The target is a DUF1572 family protein from the Bacteroidota/Chlorobiota group.

Target sequence: MKYITSQYQKYLESLKKEISLYQNENDLWKLTGDLKNSPGNLALHLCGNLKHNIGSVIGKNGYVRDRDLEFSAKGISKAEILEDIESTTNVVIPILDSLTDDDLIEPFPEASHGEDQAIYDALVRLALHLGYHVGQINYHRRILFAD

Starting minibinder sequence: SPPSESERPRYLELAERLQALDPISQFRVAQAYRGQRAAAGAGEEADSDAYRMLMILSSNLSPEQKREKLVELLGEMSAESREALAQVVERVEQ

Modelled complex:
């Protein structure tokens, strides 16, 4: 668990860093090319995704996710997005730190695509999903600002 | 921007009512608020308001910190949006 938790910490910090590097906050809501999701919406989506799967499903903390709202909200300030990422980190990391090796082999309470997963498998999938979207945000920023 | 001292007690009351709802009821408030404001042509603004509200309510902040942030959010909303939200909260509390 220490390594898994360190990867979540690392990539949540990377998400925070990428969002913070947007100098013009309106660019967080811009679509470039054929992209379907802005970096602002991807950040909201990552926060909701992790709070749901780790906070609610694993941690049983009562979080109620609105996935559609993660993609329909616009014009939230950079500072508020960074606060959402910080809040998500403060939910996710303590729950991950609380998991034992025996917990990792237990079934993940929600089936994914009709497949049963262990909690470990779900944590790997969620970490890859986090890294994937952080990468998308990084490339959006680099393309938009050409620096 | 923060509300004036004359507005603050009213916004604080609404923030406390929102905090008193359980998470499912908070979700229902957000959905009903969005629907009502969308019917009035303010759907995009309402989606932003709803996300910000739910983000604050679901955070690990102290109850006092959540109240302060909700009061700030209410101060940034239009009067029509605050009235709509108050009406929705009252309905859900029933």
């Amino acid at each position: 668990m220490k390594y898994i938790t360190s990867q979540y910490q690392k990539y949540l910090e990377s998400l925070k860093k990428e969002i913070s590097l947007y100098q013009n906050e309106n660019d967080l809501w811009k679509l470039t090319g054929d992209l379907k999701n802005s970096p602002g919406n991807l950040a909201l989506h990552l926060c909701g995704n992790l709070k749901h799967n780790i906070g609610s499903v694993i941690g049983k903390n009562g979080y109620v996710r609105d996935r559609d709202l993660e993609f329909s909200a616009k014009g939230i300030s950079k500072a508020e997005i960074l606060e959402d990422i910080e809040s998500t980190t403060n939910v996710v990391i303590p729950i991950l730190d609380s998991l034992t090796d025996d917990d990792l082999i237990e079934p993940f309470p929600e089936a994914s695509h009709g497949e049963d997963q262990a909690i470990y498998d779900a944590l790997v999938r969620l970490a890859l999903h986090l890294g994937y979207h952080v990468g998308q945000i990084n490339y959006h920023r680099r393309i938009l600002f050409a620096d | 921007s923060p509300p004036s001292e004359s507005e603050r007690p009213r916004y604080l009351e609404l923030a406390e009512r929102l905090q008193a709802l359980d998470p499912i009821s908070q979700f229902r408030v957000a959905q009903a608020y969005r629907g009502q404001r969308a019917a009035a042509g303010a759907g995009e603004e309402a989606d932003s308001d709803a996300y910000r509200m739910l983000m604050i309510l679901s955070s690990n902040l102290s109850p006092e910190q959540k109240r302060e942030k909700l009061v700030e959010l209410l101060g940034e909303m239009s009067a029509e949006s605050r009235e709509a939200l108050a009406q929705v909260v009252e309905r859900v509390e029933q």

Every structure and every effect on binding described here comes from computation rather than experiment.

Q: Each step edits the baseline, the best design so far, which is initially the starting sequence. The binder's Y51, in helix 3, rests against target L44, L69, E70, A73, I76 and D84, and hydrogen-bonds to D84. What does Y51R do?

A: It is predicted to weaken binding greatly. The variant cannot be placed on the target with confidence, so its contacts are unknown. A flexible, charged arginine probably substitutes poorly for an aromatic ring among these leucine and isoleucine side chains.

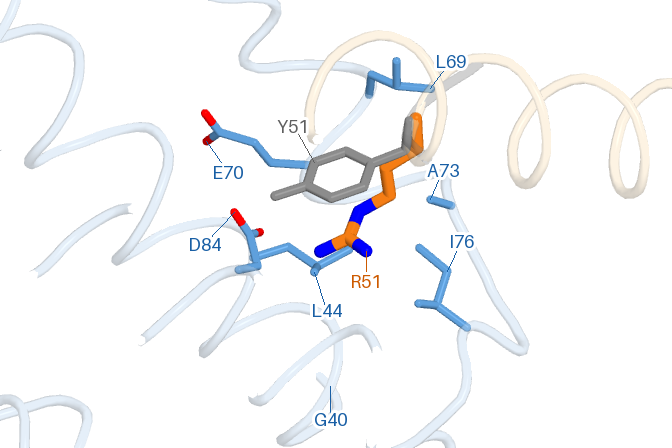
Y51R laid onto the baseline pose, with the old side chain gray, the new one orange and target residues, including L44, L69, I76 and D84, blue. Only one of the repeated predictions is pictured each time, with dashes for its possible hydrogen bonds; the text follows the consensus of the predictions, so the two can differ.

Q: Y51M puts a flexible, nonpolar side chain in the same target pocket, between L44, L69, I76 and D84. How does it fare?

A: Affinity is expected to fall. The binder adopts another pose, where M51 touches target L44, I76, E80 and D84 but misses L69, E70 and A73. The hydrogen bond is also gone, suggesting that hydrophobicity alone is insufficient.

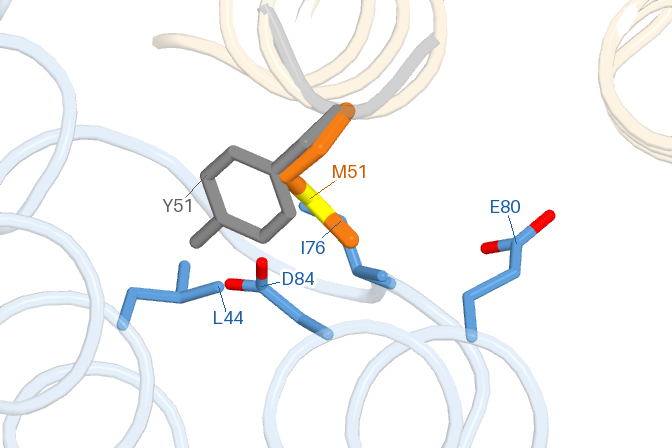
Y51M with the baseline laid onto the new pose, beside target L44, I76, E80 and D84.

Q: In binder helix 2, R34 forms a salt bridge with target D66 and leans on L69. What follows from R34N?

A: The edit is predicted to be strongly deleterious, and no reliable pose emerges. Asparagine is neutral and much shorter, so it cannot keep the salt bridge and probably falls short of L69.

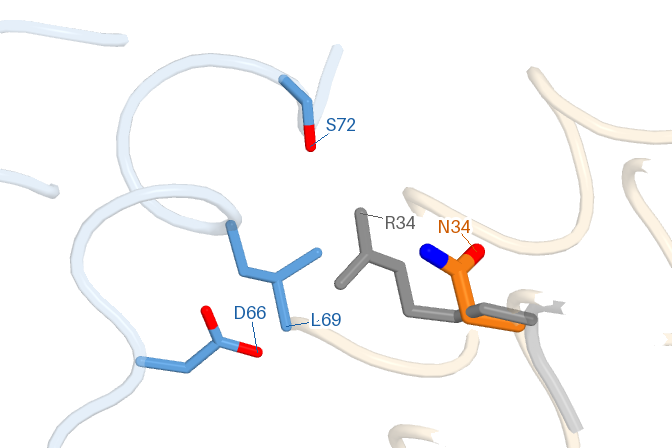
R34N laid onto the baseline pose, with target D66, L69 and S72.

Q: R52, in binder helix 3, lies against target I76 and E80 and pairs its charge with E80. What happens with R52H?

A: A large loss of affinity is expected. H52 touches and hydrogen-bonds to E80, but loses the salt bridge and I76. Elsewhere, binder P23 gains contact with target G62, while binder Y51 loses target E70. Histidine likely lacks the reach and dependable positive charge this site favors.

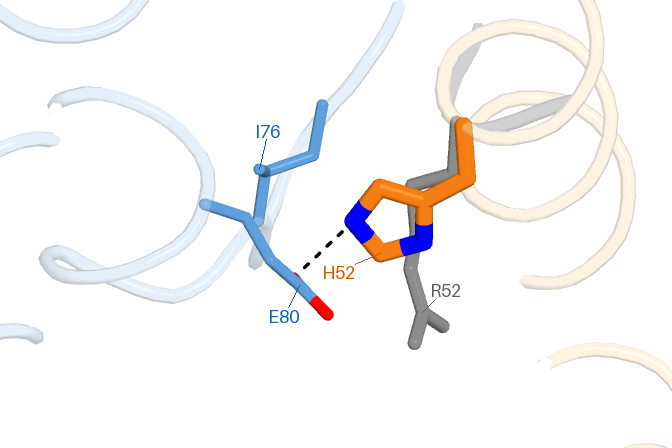
R52H beside target I76 and E80.

Q: Y51L trades the binder tyrosine, which spans the target pocket from L69 to D84, for a branched aliphatic residue. What is the effect?

A: It is predicted to weaken binding sharply. The pose changes, and L51 contacts only target D84. Leucine seems too short to fill the pocket, and its side chain offers the aspartate no hydrogen bond.

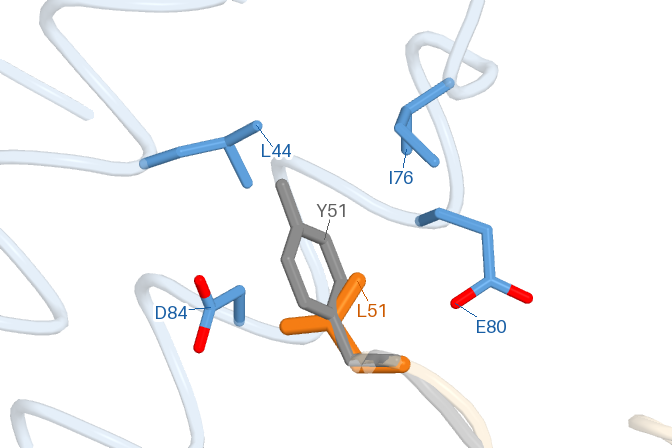
Y51L with the baseline laid onto the new pose, near target L44, I76, E80 and D84.

Q: P23, in binder helix 2, only grazes target G62 and V64. How does P23V compare?

A: The edit is expected to reduce affinity. V23 settles against target V64 and binder S48 gains a hydrogen bond to the backbone of target K74, while binder N60 stops packing against target N90. These mixed changes do not clearly explain the loss.

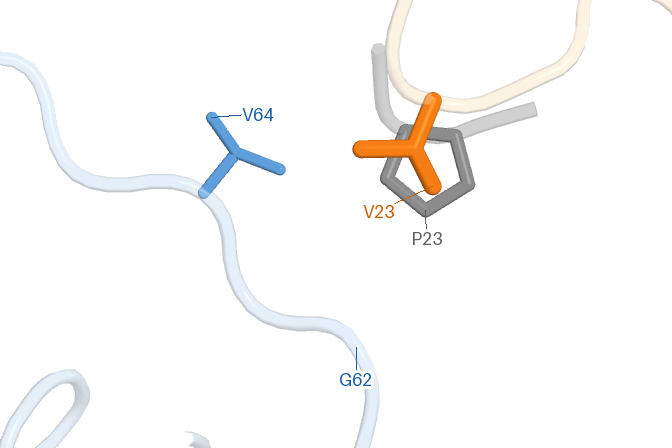
P23V beside target G62 and V64.

Q: R52N places a small amide where the binder's arginine meets target I76 and E80. What results?

A: Much weaker binding is predicted. N52 keeps only a hydrogen bond to E80. Binder D47 picks up target A73, and binder Y51 again loses target E70. As with histidine, a hydrogen bond apparently cannot replace a salt bridge plus packing against I76.

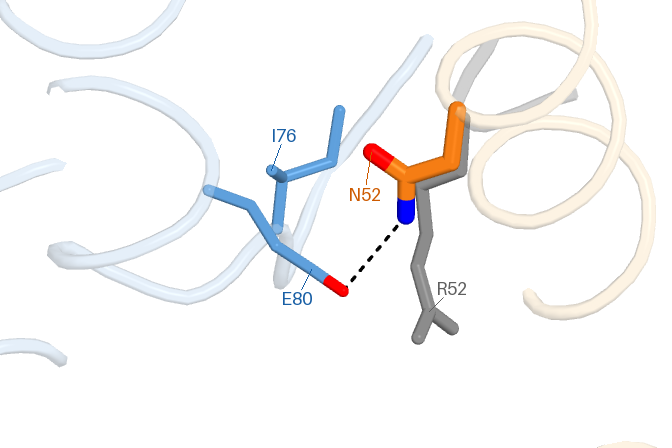
R52N with target I76 and E80.

Q: I24, in binder helix 2, just brushes target V64. Does its isomer, introduced by I24L, make a difference?

A: Yes, the edit is predicted to strengthen binding, and it joins the baseline. L24 makes equally marginal contact with V64, so the contacts offer no explanation. Leucine's greater preference for helices may contribute.

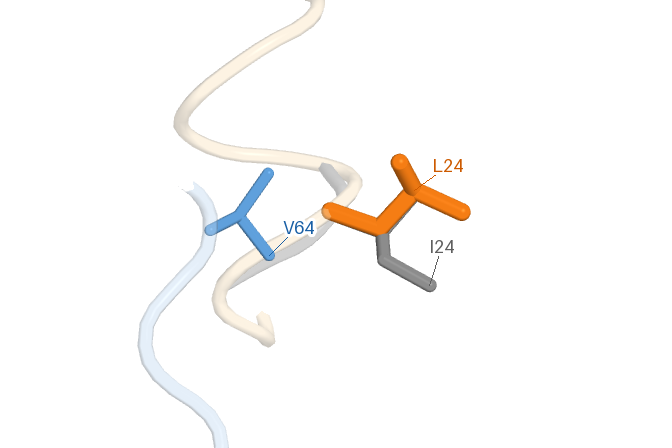
I24L next to target V64.

Q: The binder's E44, in helix 3, has no consistent partner on the target. What comes of removing its charge with E44A?

A: This is predicted to be deleterious relative to the I24L baseline. A44 has no consistent partner either, leaving the cause unclear, although longer-range electrostatics could matter.

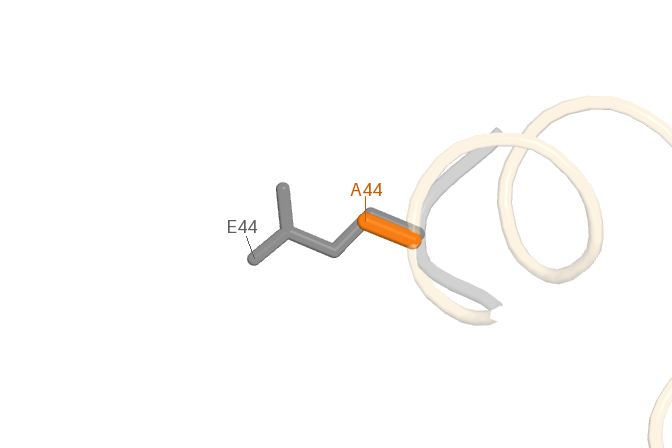
E44A, with no target residue close enough to be drawn.

Q: Binder Y51 both fills the pocket around target L44 and I76 and hydrogen-bonds to D84. How does the small, polar replacement Y51N perform?

A: It is expected to reduce affinity severely. The modelling yields no trustworthy placement of the binder. Asparagine can donate hydrogen bonds, but presumably leaves most of the ring's space empty.

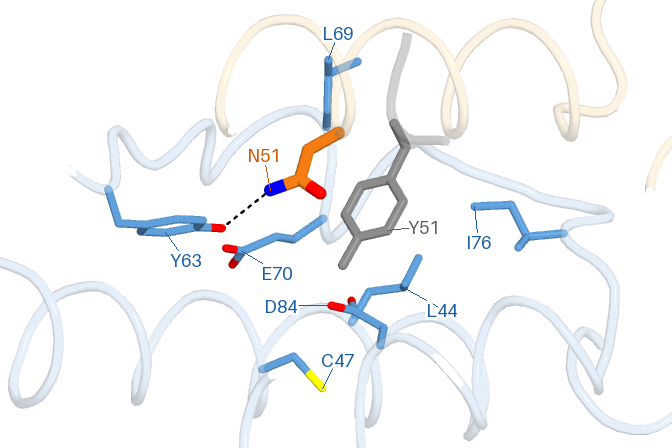
Y51N among target residues including L44, L69, I76 and D84.

Q: F27, in binder helix 2, sits against target V64 and D66. What does F27K change?

A: The edit is predicted to be roughly neutral, and the baseline keeps F27. K27 preserves both contacts and adds a hydrogen bond to the backbone of target R65. Lysine's hydrocarbon stem plausibly stands in for the ring.

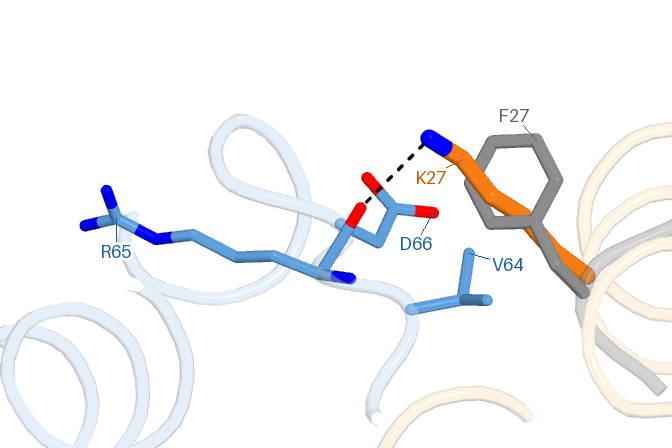
F27K with target V64, R65 and D66.

Q: Y51F retains the binder's ring in the pocket by target L44 and I76, minus the hydroxyl that can bond to D84. What is the outcome?

A: Binding is predicted to weaken markedly. In an altered pose, F51 touches target L44, E80 and D84, with no hydrogen bond. Since only the hydroxyl differs, its bond to D84 likely helps hold the ring in place.

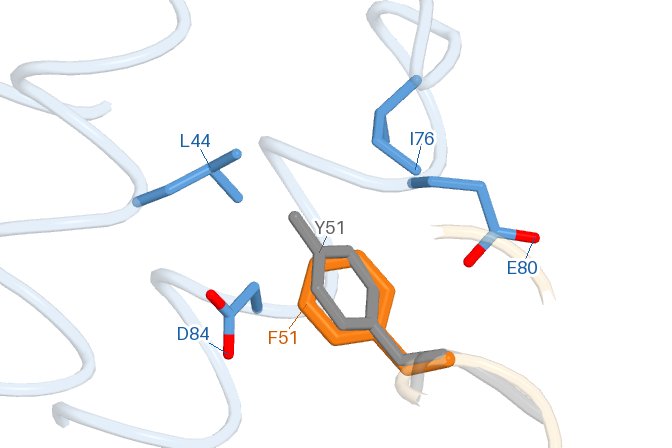
Y51F with the baseline laid onto the new pose, alongside target L44, I76, E80 and D84.

Q: F27R puts arginine where the binder's phenylalanine contacts target V64 and D66. How does the design respond?

A: Expected affinity drops steeply. The binder docks differently, with R27 forming a salt bridge to target E80 and a hydrogen bond to the backbone of target G75. Lysine is tolerated, so charge alone is an unlikely cause; the broader guanidinium group may fit the original site poorly.

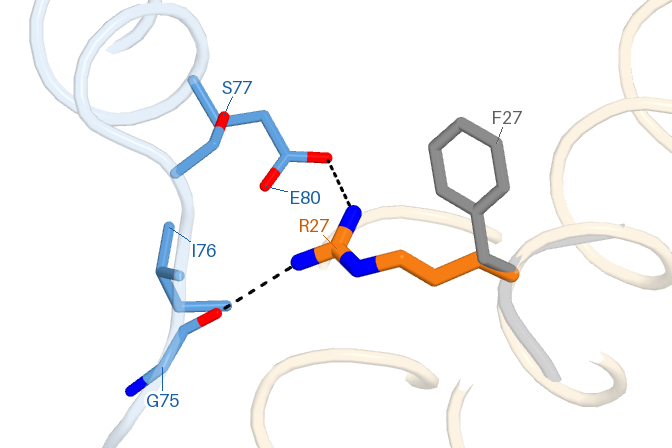
F27R with the baseline laid onto the new pose, near target G75, I76, S77 and E80.

Q: In the current baseline, binder P23 rests on target G62. What does P23R bring?

A: It is predicted to be highly deleterious. R23 still touches G62, so the contacts do not account for this. Given that valine also fares worse, proline's rigid backbone may help shape this part of helix 2.

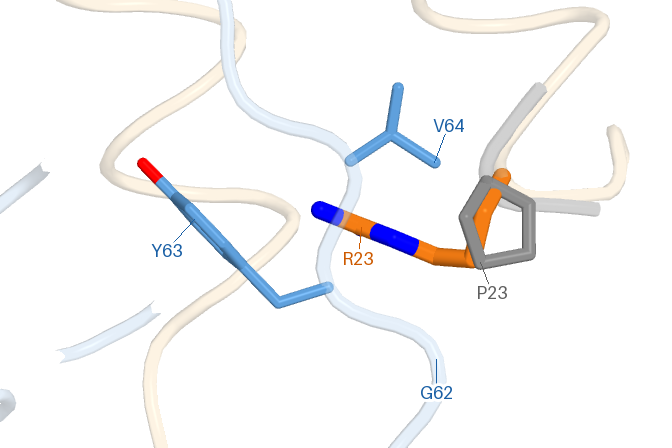
P23R beside target G62, Y63 and V64.

Q: N60, in a binder loop, lies against target N90. What is the effect of N60T?

A: The edit is expected to enhance affinity, and it is carried forward with I24L. T60 keeps the N90 contact, and its backbone hydrogen-bonds to target S87. The branched threonine may steady the loop in a shape that permits this bond.

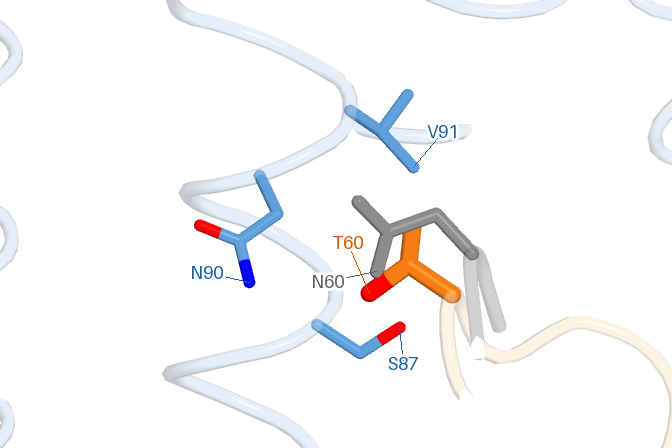
N60T with target S87, N90 and V91.

Q: Binder T60 now touches target N90 and bonds through its backbone to S87. What happens with T60D?

A: Weaker binding is predicted, so T60 stays. D60 keeps the backbone bond, and both packs against and hydrogen-bonds to S87 and N90. Binder R34 gains a hydrogen bond to target S72, while binder Y51 loses target E70. The cost of stripping water from a carboxylate, near an already acidic target helix, may outweigh the added bonds.

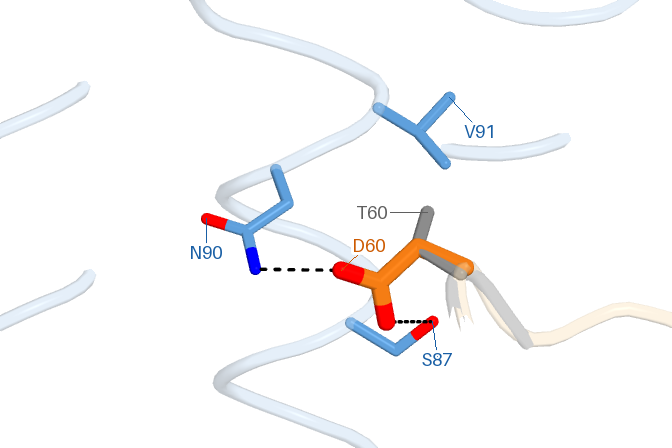
T60D with target S87, N90 and V91.

The best design overall carries I24L and N60T. Its interface is modelled with confidence, and it is predicted to bind far more strongly than the starting design.

Final sequence: SPPSESERPRYLELAERLQALDPLSQFRVAQAYRGQRAAAGAGEEADSDAYRMLMILSSTLSPEQKREKLVELLGEMSAESREALAQVVERVEQ

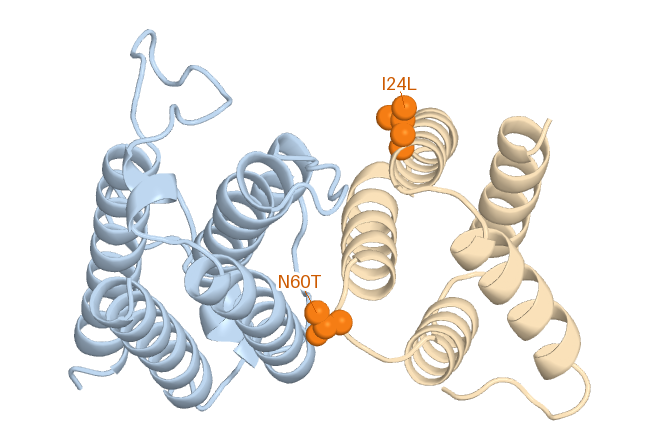
The final complex, with the target pale blue, the binder pale orange and the side chains from I24L and N60T as orange spheres.

The predictions favor a binder anchored by tyrosine at position 51, with its ring among target L44, L69, A73 and I76 and a hydrogen bond to D84. They also favor long, positive side chains facing the target's acids: binder R34 against D66 and L69, and binder R52 against E80 and I76. In the final model, binder K69 and E44 add salt bridges to target E83 and K74, respectively, and binder Q31, D47 and S48 hydrogen-bond to target D66, S72 and the K74 backbone.

Around these anchors, the favored binder residues are proline at 23, leucine at 24, phenylalanine or lysine at 27 to cover target V64, and threonine at 60 beside target S87 and N90. The predictions argue against replacing binder Y51, even with phenylalanine, shortening either arginine or trimming E44 to alanine. They also disfavor valine or arginine at 23, arginine at 27 and aspartate at 60, where extra hydrogen bonds still come with lower predicted affinity.